Reshaping a minibinder against a type III secretion protein

A lone histidine sits in the midst of a long, largely helical binding site on the target, a type III secretion protein from Burkholderiales. A 90-residue minibinder was modelled with two helices lying along this site. The structures and binding effects described here are computed predictions, and none should be taken as an experimental result.

The target sequence: MSSNQNPVLQSLRSLTKKFDASTDGIADFQRRQTNGEQPDPEEFTRLLSQQSVTHSAMNAQFSLLQKPLKTVLNETR

The starting binder: MAEDLIRELIEIIEKENKKLKKLLKKLYKLIGELKEALDDDDRDDDRIIELVKEILELLEEFRKVASETIKNEDKLMKIVEEERKKKKKK

Predicted structure:
Amino acid sequence: MSSNQNPVLQSLRSLTKKFDASTDGIADFQRRQTNGEQPDPEEFTRLLSQQSVTHSAMNAQFSLLQKPLKTVLNETR
Amino acid sequence: MAEDLIRELIEIIEKENKKLKKLLKKLYKLIGELKEALDDDDRDDDRIIELVKEILELLEEFRKVASETIKNEDKLMKIVEEERKKKKKK
């Protein structure tokens, strides 16, 4: 992997960290409920919102990858 | 009723998120392989074409699953907010 990577790929790595963090947070929220704690529902909604925004941002970054990939197909064929 | 739907949506979202994680891992692997194939002095065009096709298919699969996950997350957020309003209204 090169040292100065494509900005889209760098953004996707950052978004992947946010995706993992929100997923871990949701799992932790569920664990706290199972342990008899009463975690705040607002925290759960915030985690869902963060994950939804992260998914949308990933789709946008993927759209930026499609053009150069299709160009490779056209020029290599 | 509301509790059952909330439980069901959480389970669906969890499964969708696991699938999305698998797609992301595969995407990063394939992108790395494509970069190496493009940088190779002995360029293999058949290999490059196959990698690009696989990546494009993966991006479409991610989009489909992510779209469903977003819909389920939005639905769940609405249900949780409506339940909060009911409990606040005594």

That histidine, target His55, met both binder helices. The first helix also reached target Leu9, Phe19 and Phe44, while the second ran from target Thr76 past Phe62 to Phe44. Each trial made one substitution in the parent, meaning the best design up to that point, and was compared with it.

Trial 1 was Glu73His, in the binder's second helix. The glutamate lay against target Gln51 and Ser52 and hydrogen bonded to the Ser52 backbone. The substitution made for a better predicted binder and was carried forward. The histidine gave up the backbone bond but stayed against both residues, hydrogen bonded to Gln51 and reached target His55. A ring that can both pack and hydrogen bond probably suited this polar patch.

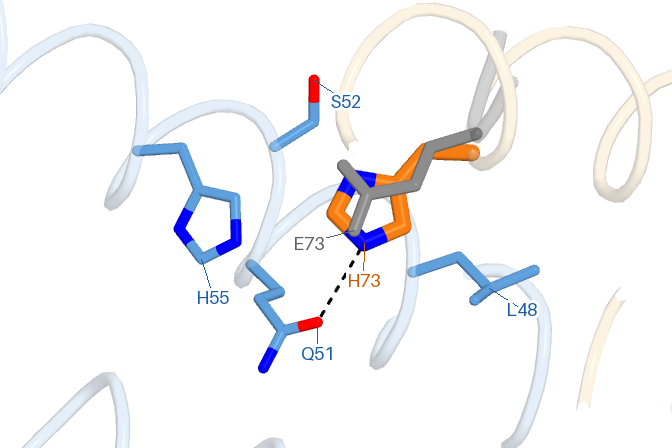
Glu73His beside target Gln51, Ser52 and His55, with the old side chain in gray, the new one in orange and target residues in blue. Throughout, dashed lines are the polar contacts of just the one model drawn; a bond that most other predictions lack is treated as absent in the text.

Trial 2, Ile70Val, shortened a second-helix side chain that rested on target His55 and Ser56. Carrying it, the binder was predicted to be far weaker than the parent. Valine touched His55 and Ser52 but not Ser56, and binder Lys21 lost its contact with target Phe19. These small shifts did not readily explain so large a drop.

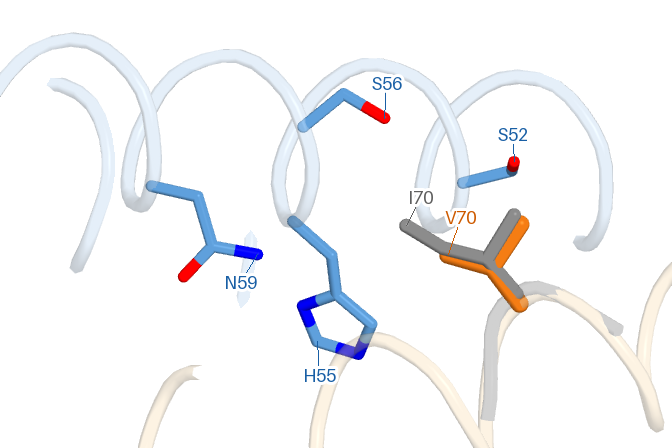
Ile70Val with target Ser52, His55, Ser56 and Asn59.

Trial 3 was Glu11Ile, at a first-helix position that only grazed target Gln30. The prediction, in short, was no real change. Isoleucine also just brushed Gln30, so the position probably lay too far out for a nonpolar side chain to be buried.

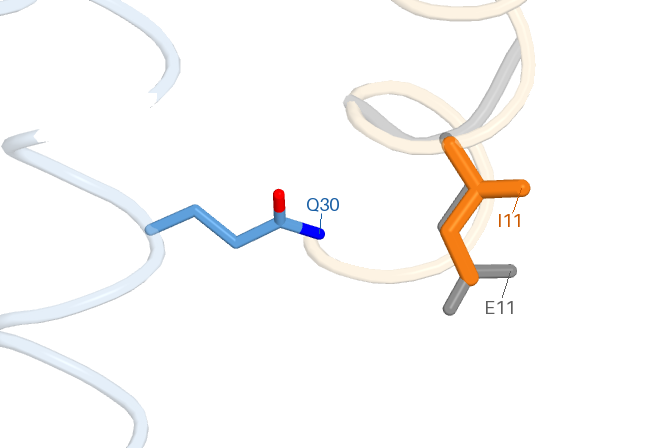
Glu11Ile near target Gln30.

Trial 4, Leu27Asp, replaced a first-helix leucine that leaned on target Phe62. The modelled interface came out far worse than the parent's. The binder adopted a different pose, with the aspartate hydrogen bonding to target Gln51 and His55. Burying a charge beside an aromatic ring is costly, which may be why the original arrangement was abandoned. New hydrogen bonds alone were no sign of progress.

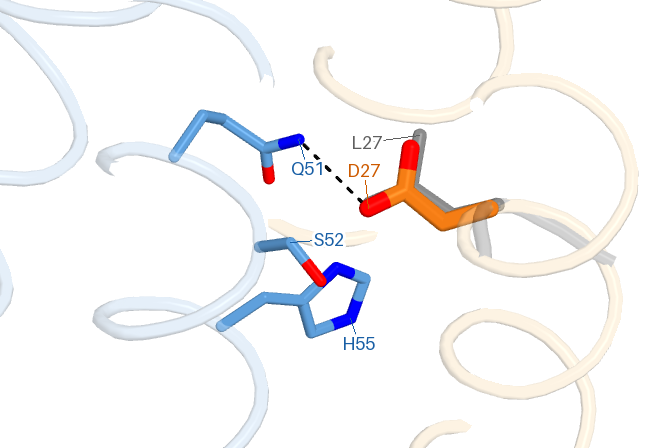
Leu27Asp with target Gln51, Ser52 and His55, the old binder laid onto the new pose.

Trial 5, Ile70His, returned to the isoleucine on target His55 and Ser56. It left predicted binding essentially unchanged. The histidine only skimmed target Ser52, and binder Asn17 lost its hydrogen bond to His55. Since histidine was tolerated with less contact than valine had made, lost packing could not by itself account for the valine result.

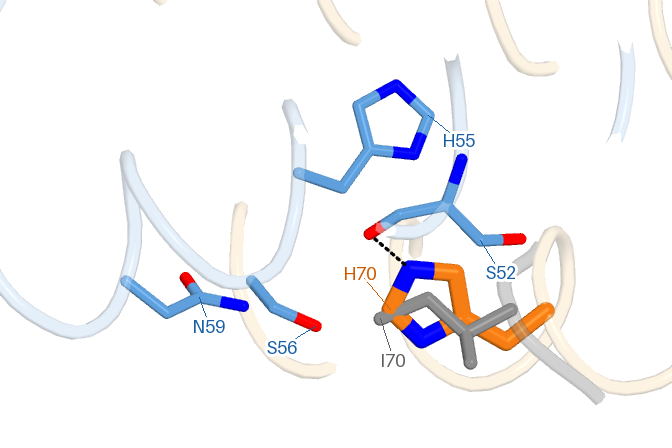
Ile70His with target Ser52, His55, Ser56 and Asn59.

Trial 6 was Leu20Gln, where the first-helix leucine sat against target Phe19 and His55. With it, the binder was expected to be weaker than the parent. Glutamine stayed on Phe19 and hydrogen bonded to His55, while binder Asn17 lost its own bond to His55 and touched target Thr23. One hydrogen bond had apparently been traded for another, at the price of putting a polar group beside a phenyl ring.

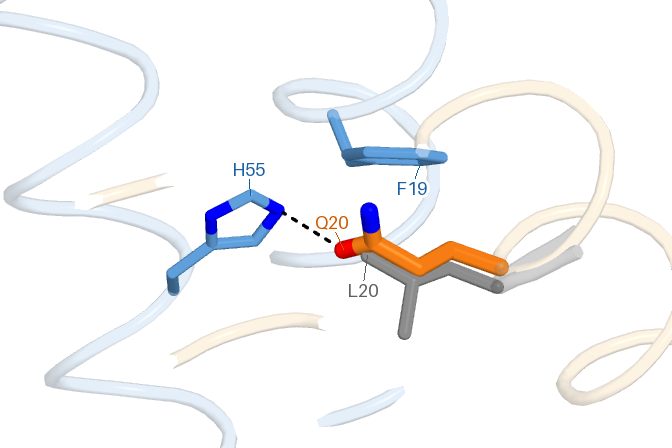
Leu20Gln beside target Phe19 and His55.

Trial 7, Leu34Ile, altered a first-helix residue in only glancing contact with target Leu69. The computed verdict was much worse binding. Isoleucine made no lasting contact with the target, though binder Tyr28 gained one with target Arg13. The contacts did not explain the loss. Isoleucine branches close to the backbone, and one possibility is that it disturbed the binder's own helix packing.

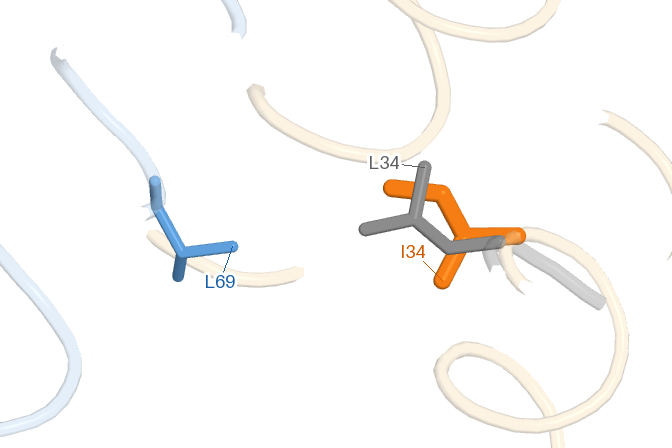
Leu34Ile near target Leu69.

Trial 8 was Tyr28Ile. This first-helix tyrosine lay on target Leu12 and hydrogen bonded to its backbone and to target Thr16. The predicted interface was about as good as the parent's. Isoleucine kept the Leu12 contact without either bond. Elsewhere, binder Leu24 gained contact with target Thr16 and Phe62, while binder Lys53 and Leu56 each lost some packing. The tyrosine's hydrogen bonds seemed dispensable.

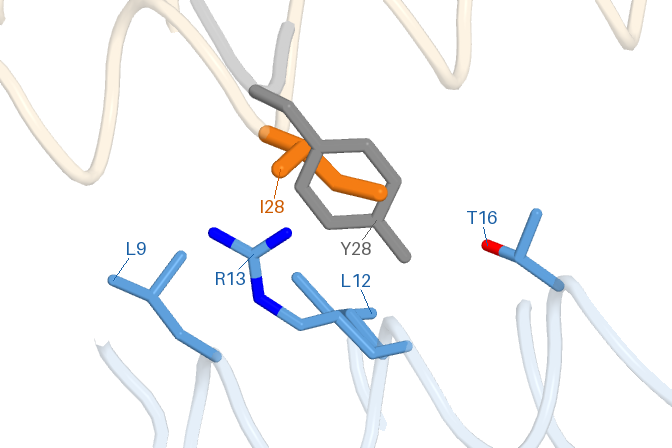
Tyr28Ile with target Leu9, Leu12, Arg13 and Thr16.

Trial 9, Glu14Leu, changed a first-helix glutamate that hovered at the edge of target Ile26, Ala27 and Gln30. It made for a far better binder in the prediction, and this design became the parent. Leucine settled onto Ile26 and Ala27, and binder Asn17 gained a hydrogen bond to target Thr23. The leucine probably covered a nonpolar patch that a carboxylate could not use. Unlike binder position 11, this one had greasy partners within reach.

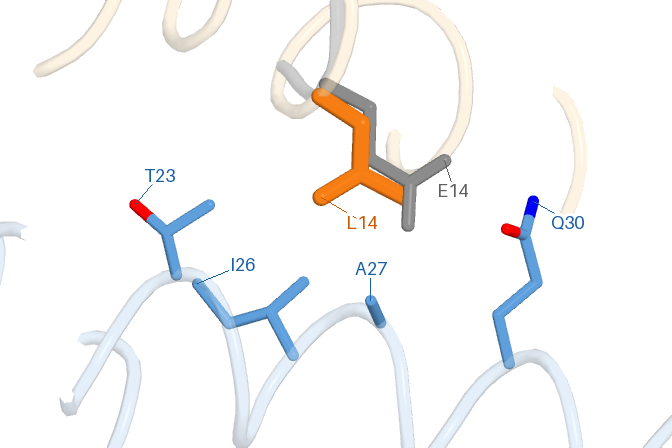
Glu14Leu with target Thr23, Ile26, Ala27 and Gln30.

Trial 10 was Arg63Ser, removing a long second-helix side chain that lay against target Asn59. The resulting binder was predicted to be no different from the parent. Serine scarcely reached Asn59, suggesting that the arginine's contact had contributed little.

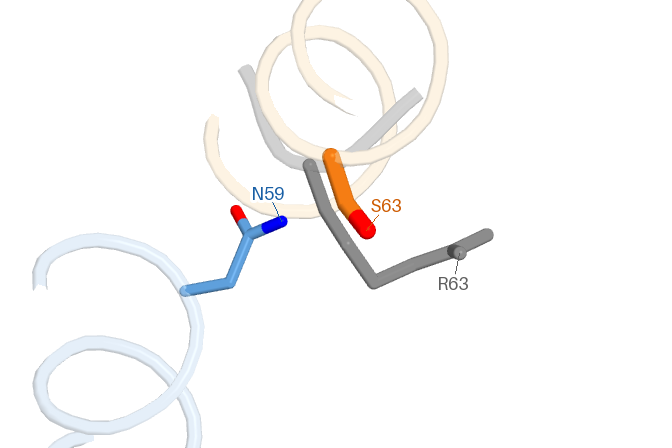
Arg63Ser near target Asn59.

Trial 11, Tyr28Phe, removed the hydroxyl from the tyrosine that hydrogen bonded to target Thr16 and the Leu12 backbone. In brief, no change in binding was expected. Phenylalanine rested on target Leu12 and Arg13. Binder His73 gained a hydrogen bond to target Ser52, while binder Arg63 and Ile70 each shed a contact. As with isoleucine, nonpolar packing appeared to be enough here.

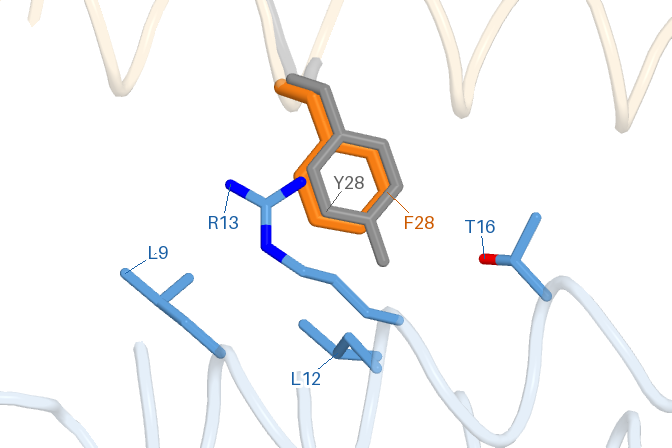
Tyr28Phe with target Leu9, Leu12, Arg13 and Thr16.

Trial 12 was Phe62Tyr, in the binder's second helix, where the ring met target Met58 and the target's own Phe62. The modelled interface was on a par with the parent's. Tyrosine kept both contacts and added a hydrogen bond to target His55, but binder Asn17 lost its bond to that histidine and binder Thr69 stopped touching it. The gains and losses may have cancelled.

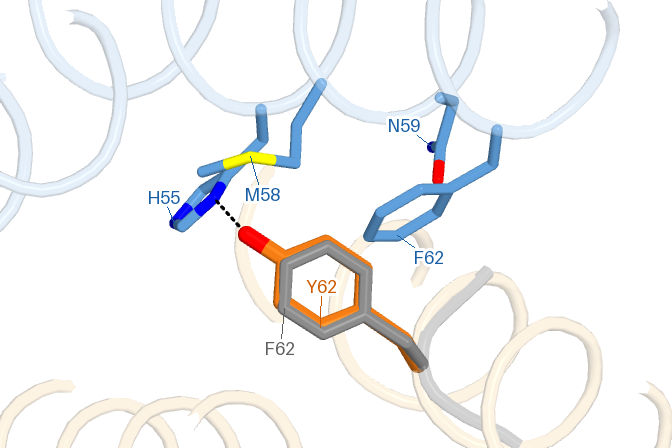
Binder Phe62Tyr with target His55, Met58, Asn59 and Phe62.

Trial 13, Lys35Asn, replaced a first-helix lysine that brushed target Ser3. The substitution gave a binder of much the same predicted strength. Asparagine made only faint contact with target Met1 and Ser3, and binder Ile70 and His73 each lost a contact. The tip of the target chain probably offered little to grip.

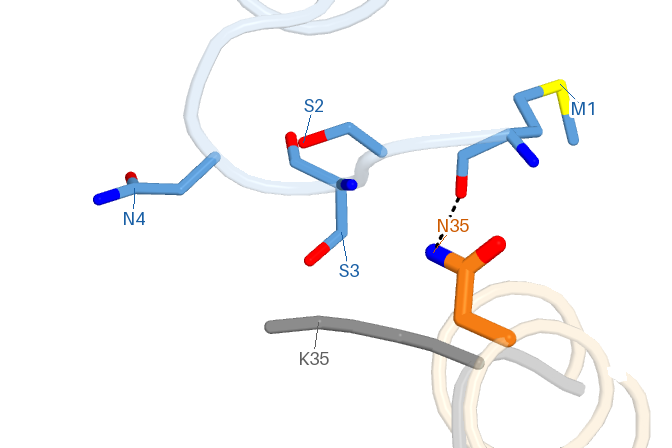
Lys35Asn near target Met1, Ser2, Ser3 and Asn4.

Trial 14 was Leu27Phe, enlarging the first-helix leucine that leaned on target Phe62. Carrying it, the binder was predicted to be stronger than the parent, and the substitution was kept. Phenylalanine retained Phe62 and also reached target Leu9, Leu12 and Leu65, while binder Leu24 gained contact with the same Phe62. The ring seemed to fill a hydrophobic hollow that leucine had only partly occupied, which also fitted the poor showing of aspartate.

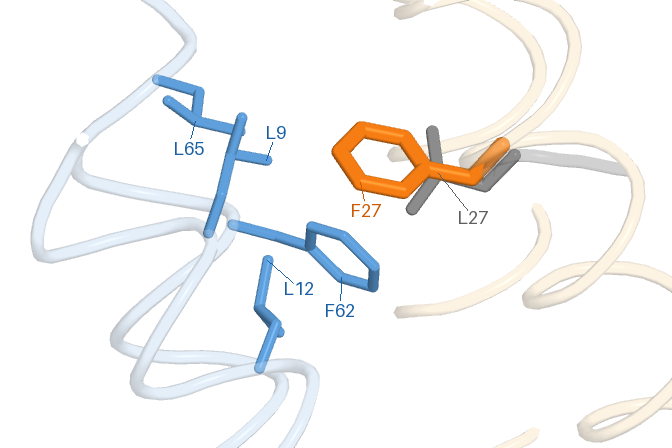
Leu27Phe among target Leu9, Leu12, Phe62 and Leu65.

Trial 15 tried Tyr28Phe again, now next to binder Phe27. In this parent the tyrosine lay on target Arg13 and hydrogen bonded to Thr16 and the backbones of Leu12 and Arg13. The computed answer was little or no change. Phenylalanine once more sat on Leu12 and Arg13, so the hydroxyl appeared optional even with a larger neighbor.

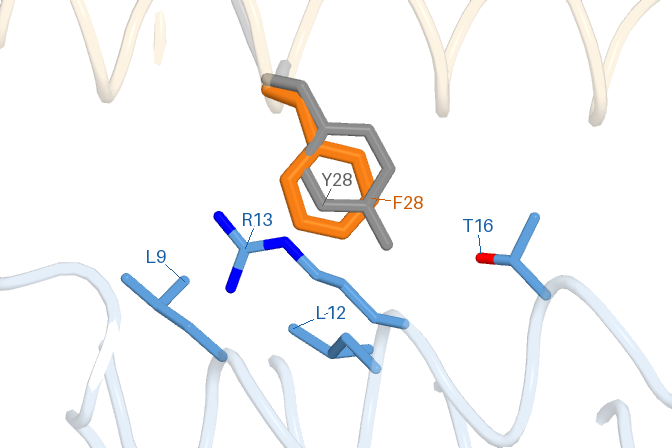
Tyr28Phe beside target Leu9, Leu12, Arg13 and Thr16.

Trial 16, Leu56Tyr, changed a second-helix leucine resting on target Gln66 and Leu69. The predicted interface roughly matched the parent's. Tyrosine preserved both contacts and hydrogen bonded to the backbones of target Gln66 and Lys70, and binder Ile48 gained contact with target Thr76. Such bonds may have done little more than replace bonds to water.

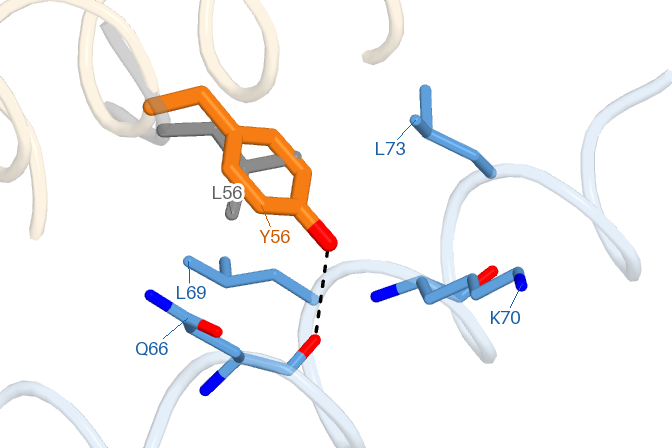
Leu56Tyr with target Gln66, Leu69, Lys70 and Leu73.

Trial 17 was Arg63Lys, keeping the positive charge of the binder residue that lay against target Asn59. It made no real difference to predicted binding. Lysine stayed on Asn59 and hydrogen bonded to target Ser63 and Gln66, and binder Glu60 also bonded to Gln66. Together with the serine result, this suggested that the position mattered little whether it made more polar contacts or fewer.

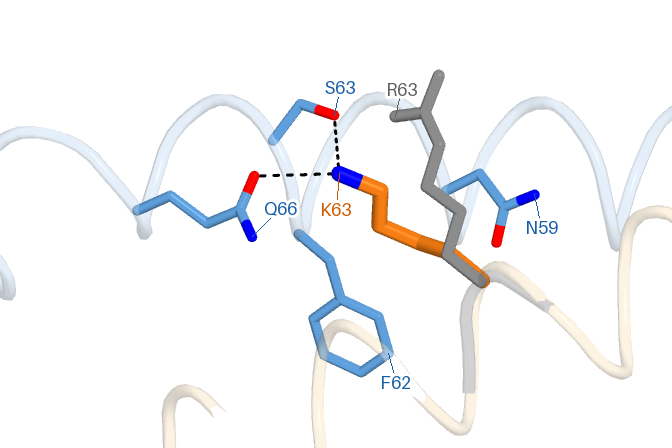
Arg63Lys with target Asn59, Phe62, Ser63 and Gln66.

Trial 18, Ile48Met, replaced a second-helix isoleucine that just reached target Val72 and Thr76. With methionine, the binder was expected to be about as strong as the parent. The new side chain only grazed Thr76, while far away binder Leu14 picked up target Gln30. The longer chain apparently found nothing further to cover.

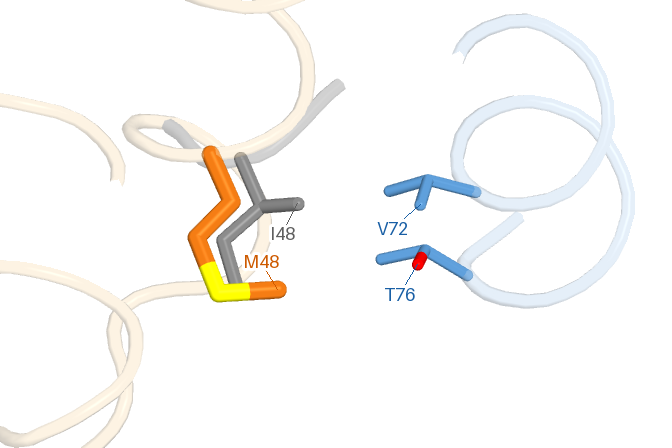
Ile48Met near target Val72 and Thr76.

Trial 19 was Asp45Glu, lengthening a second-helix acidic residue that touched target Thr76. The prediction amounted to no change. Glutamate made the same contact with the same charge, presumably leaving this end of the interface much as it was.

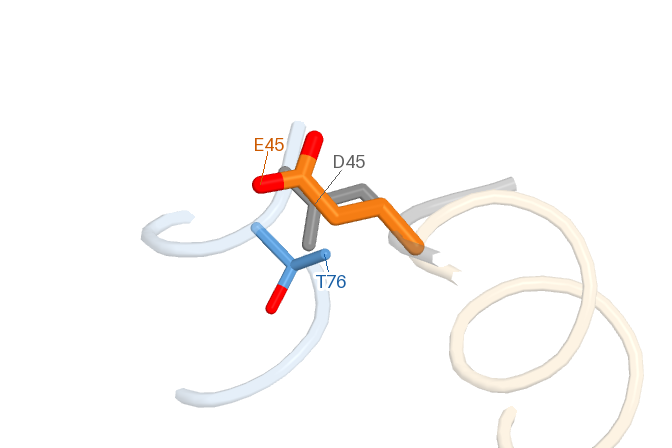
Asp45Glu beside target Thr76.

The best design overall came from trial 14 and combined Glu14Leu, Leu27Phe and Glu73His. It was predicted to bind far better than the starting design, and its interface was modelled with confidence.

The final binder: MAEDLIRELIEIILKENKKLKKLLKKFYKLIGELKEALDDDDRDDDRIIELVKEILELLEEFRKVASETIKNHDKLMKIVEEERKKKKKK

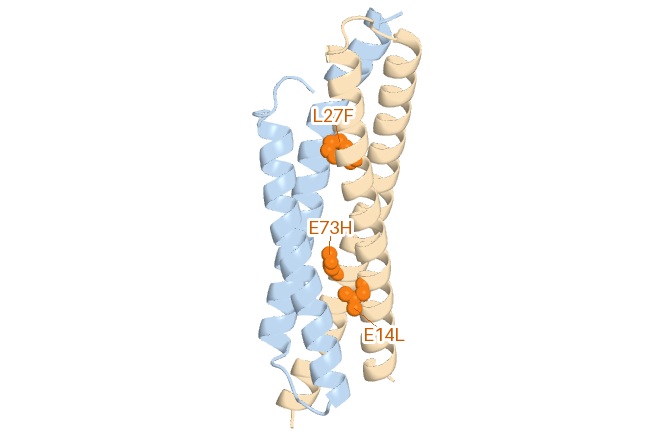
The whole final complex, with the target in pale blue, the binder in pale orange and the side chains that differ from the start as orange spheres.

For this target, the predictions favored nonpolar side chains where they could reach nonpolar surface: leucine at binder position 14 over target Ile26 and Ala27, phenylalanine at 27 among target Leu9, Leu12, Phe62 and Leu65, and leucine at 20 against target Phe19 and His55. At the polar patch of target Gln51, Ser52 and His55, they preferred histidine to glutamate at binder position 73. Binder Val52, Leu76, Met77 and Val80 extended the hydrophobic contact toward both ends of the site, and binder Asn17 supplied central hydrogen bonds, though none of these was varied.

The predictions argued against aspartate at binder position 27, glutamine at 20, valine at 70 and isoleucine at 34, the last two warning that conservative substitutions can be costly. Binder positions 11, 28, 35, 45, 48, 56, 62 and 63 tolerated the alternatives tried without benefiting from them. Added hydrogen bonds seldom helped in these models, which most favored covering the target's hydrophobic patches with side chains of the right size.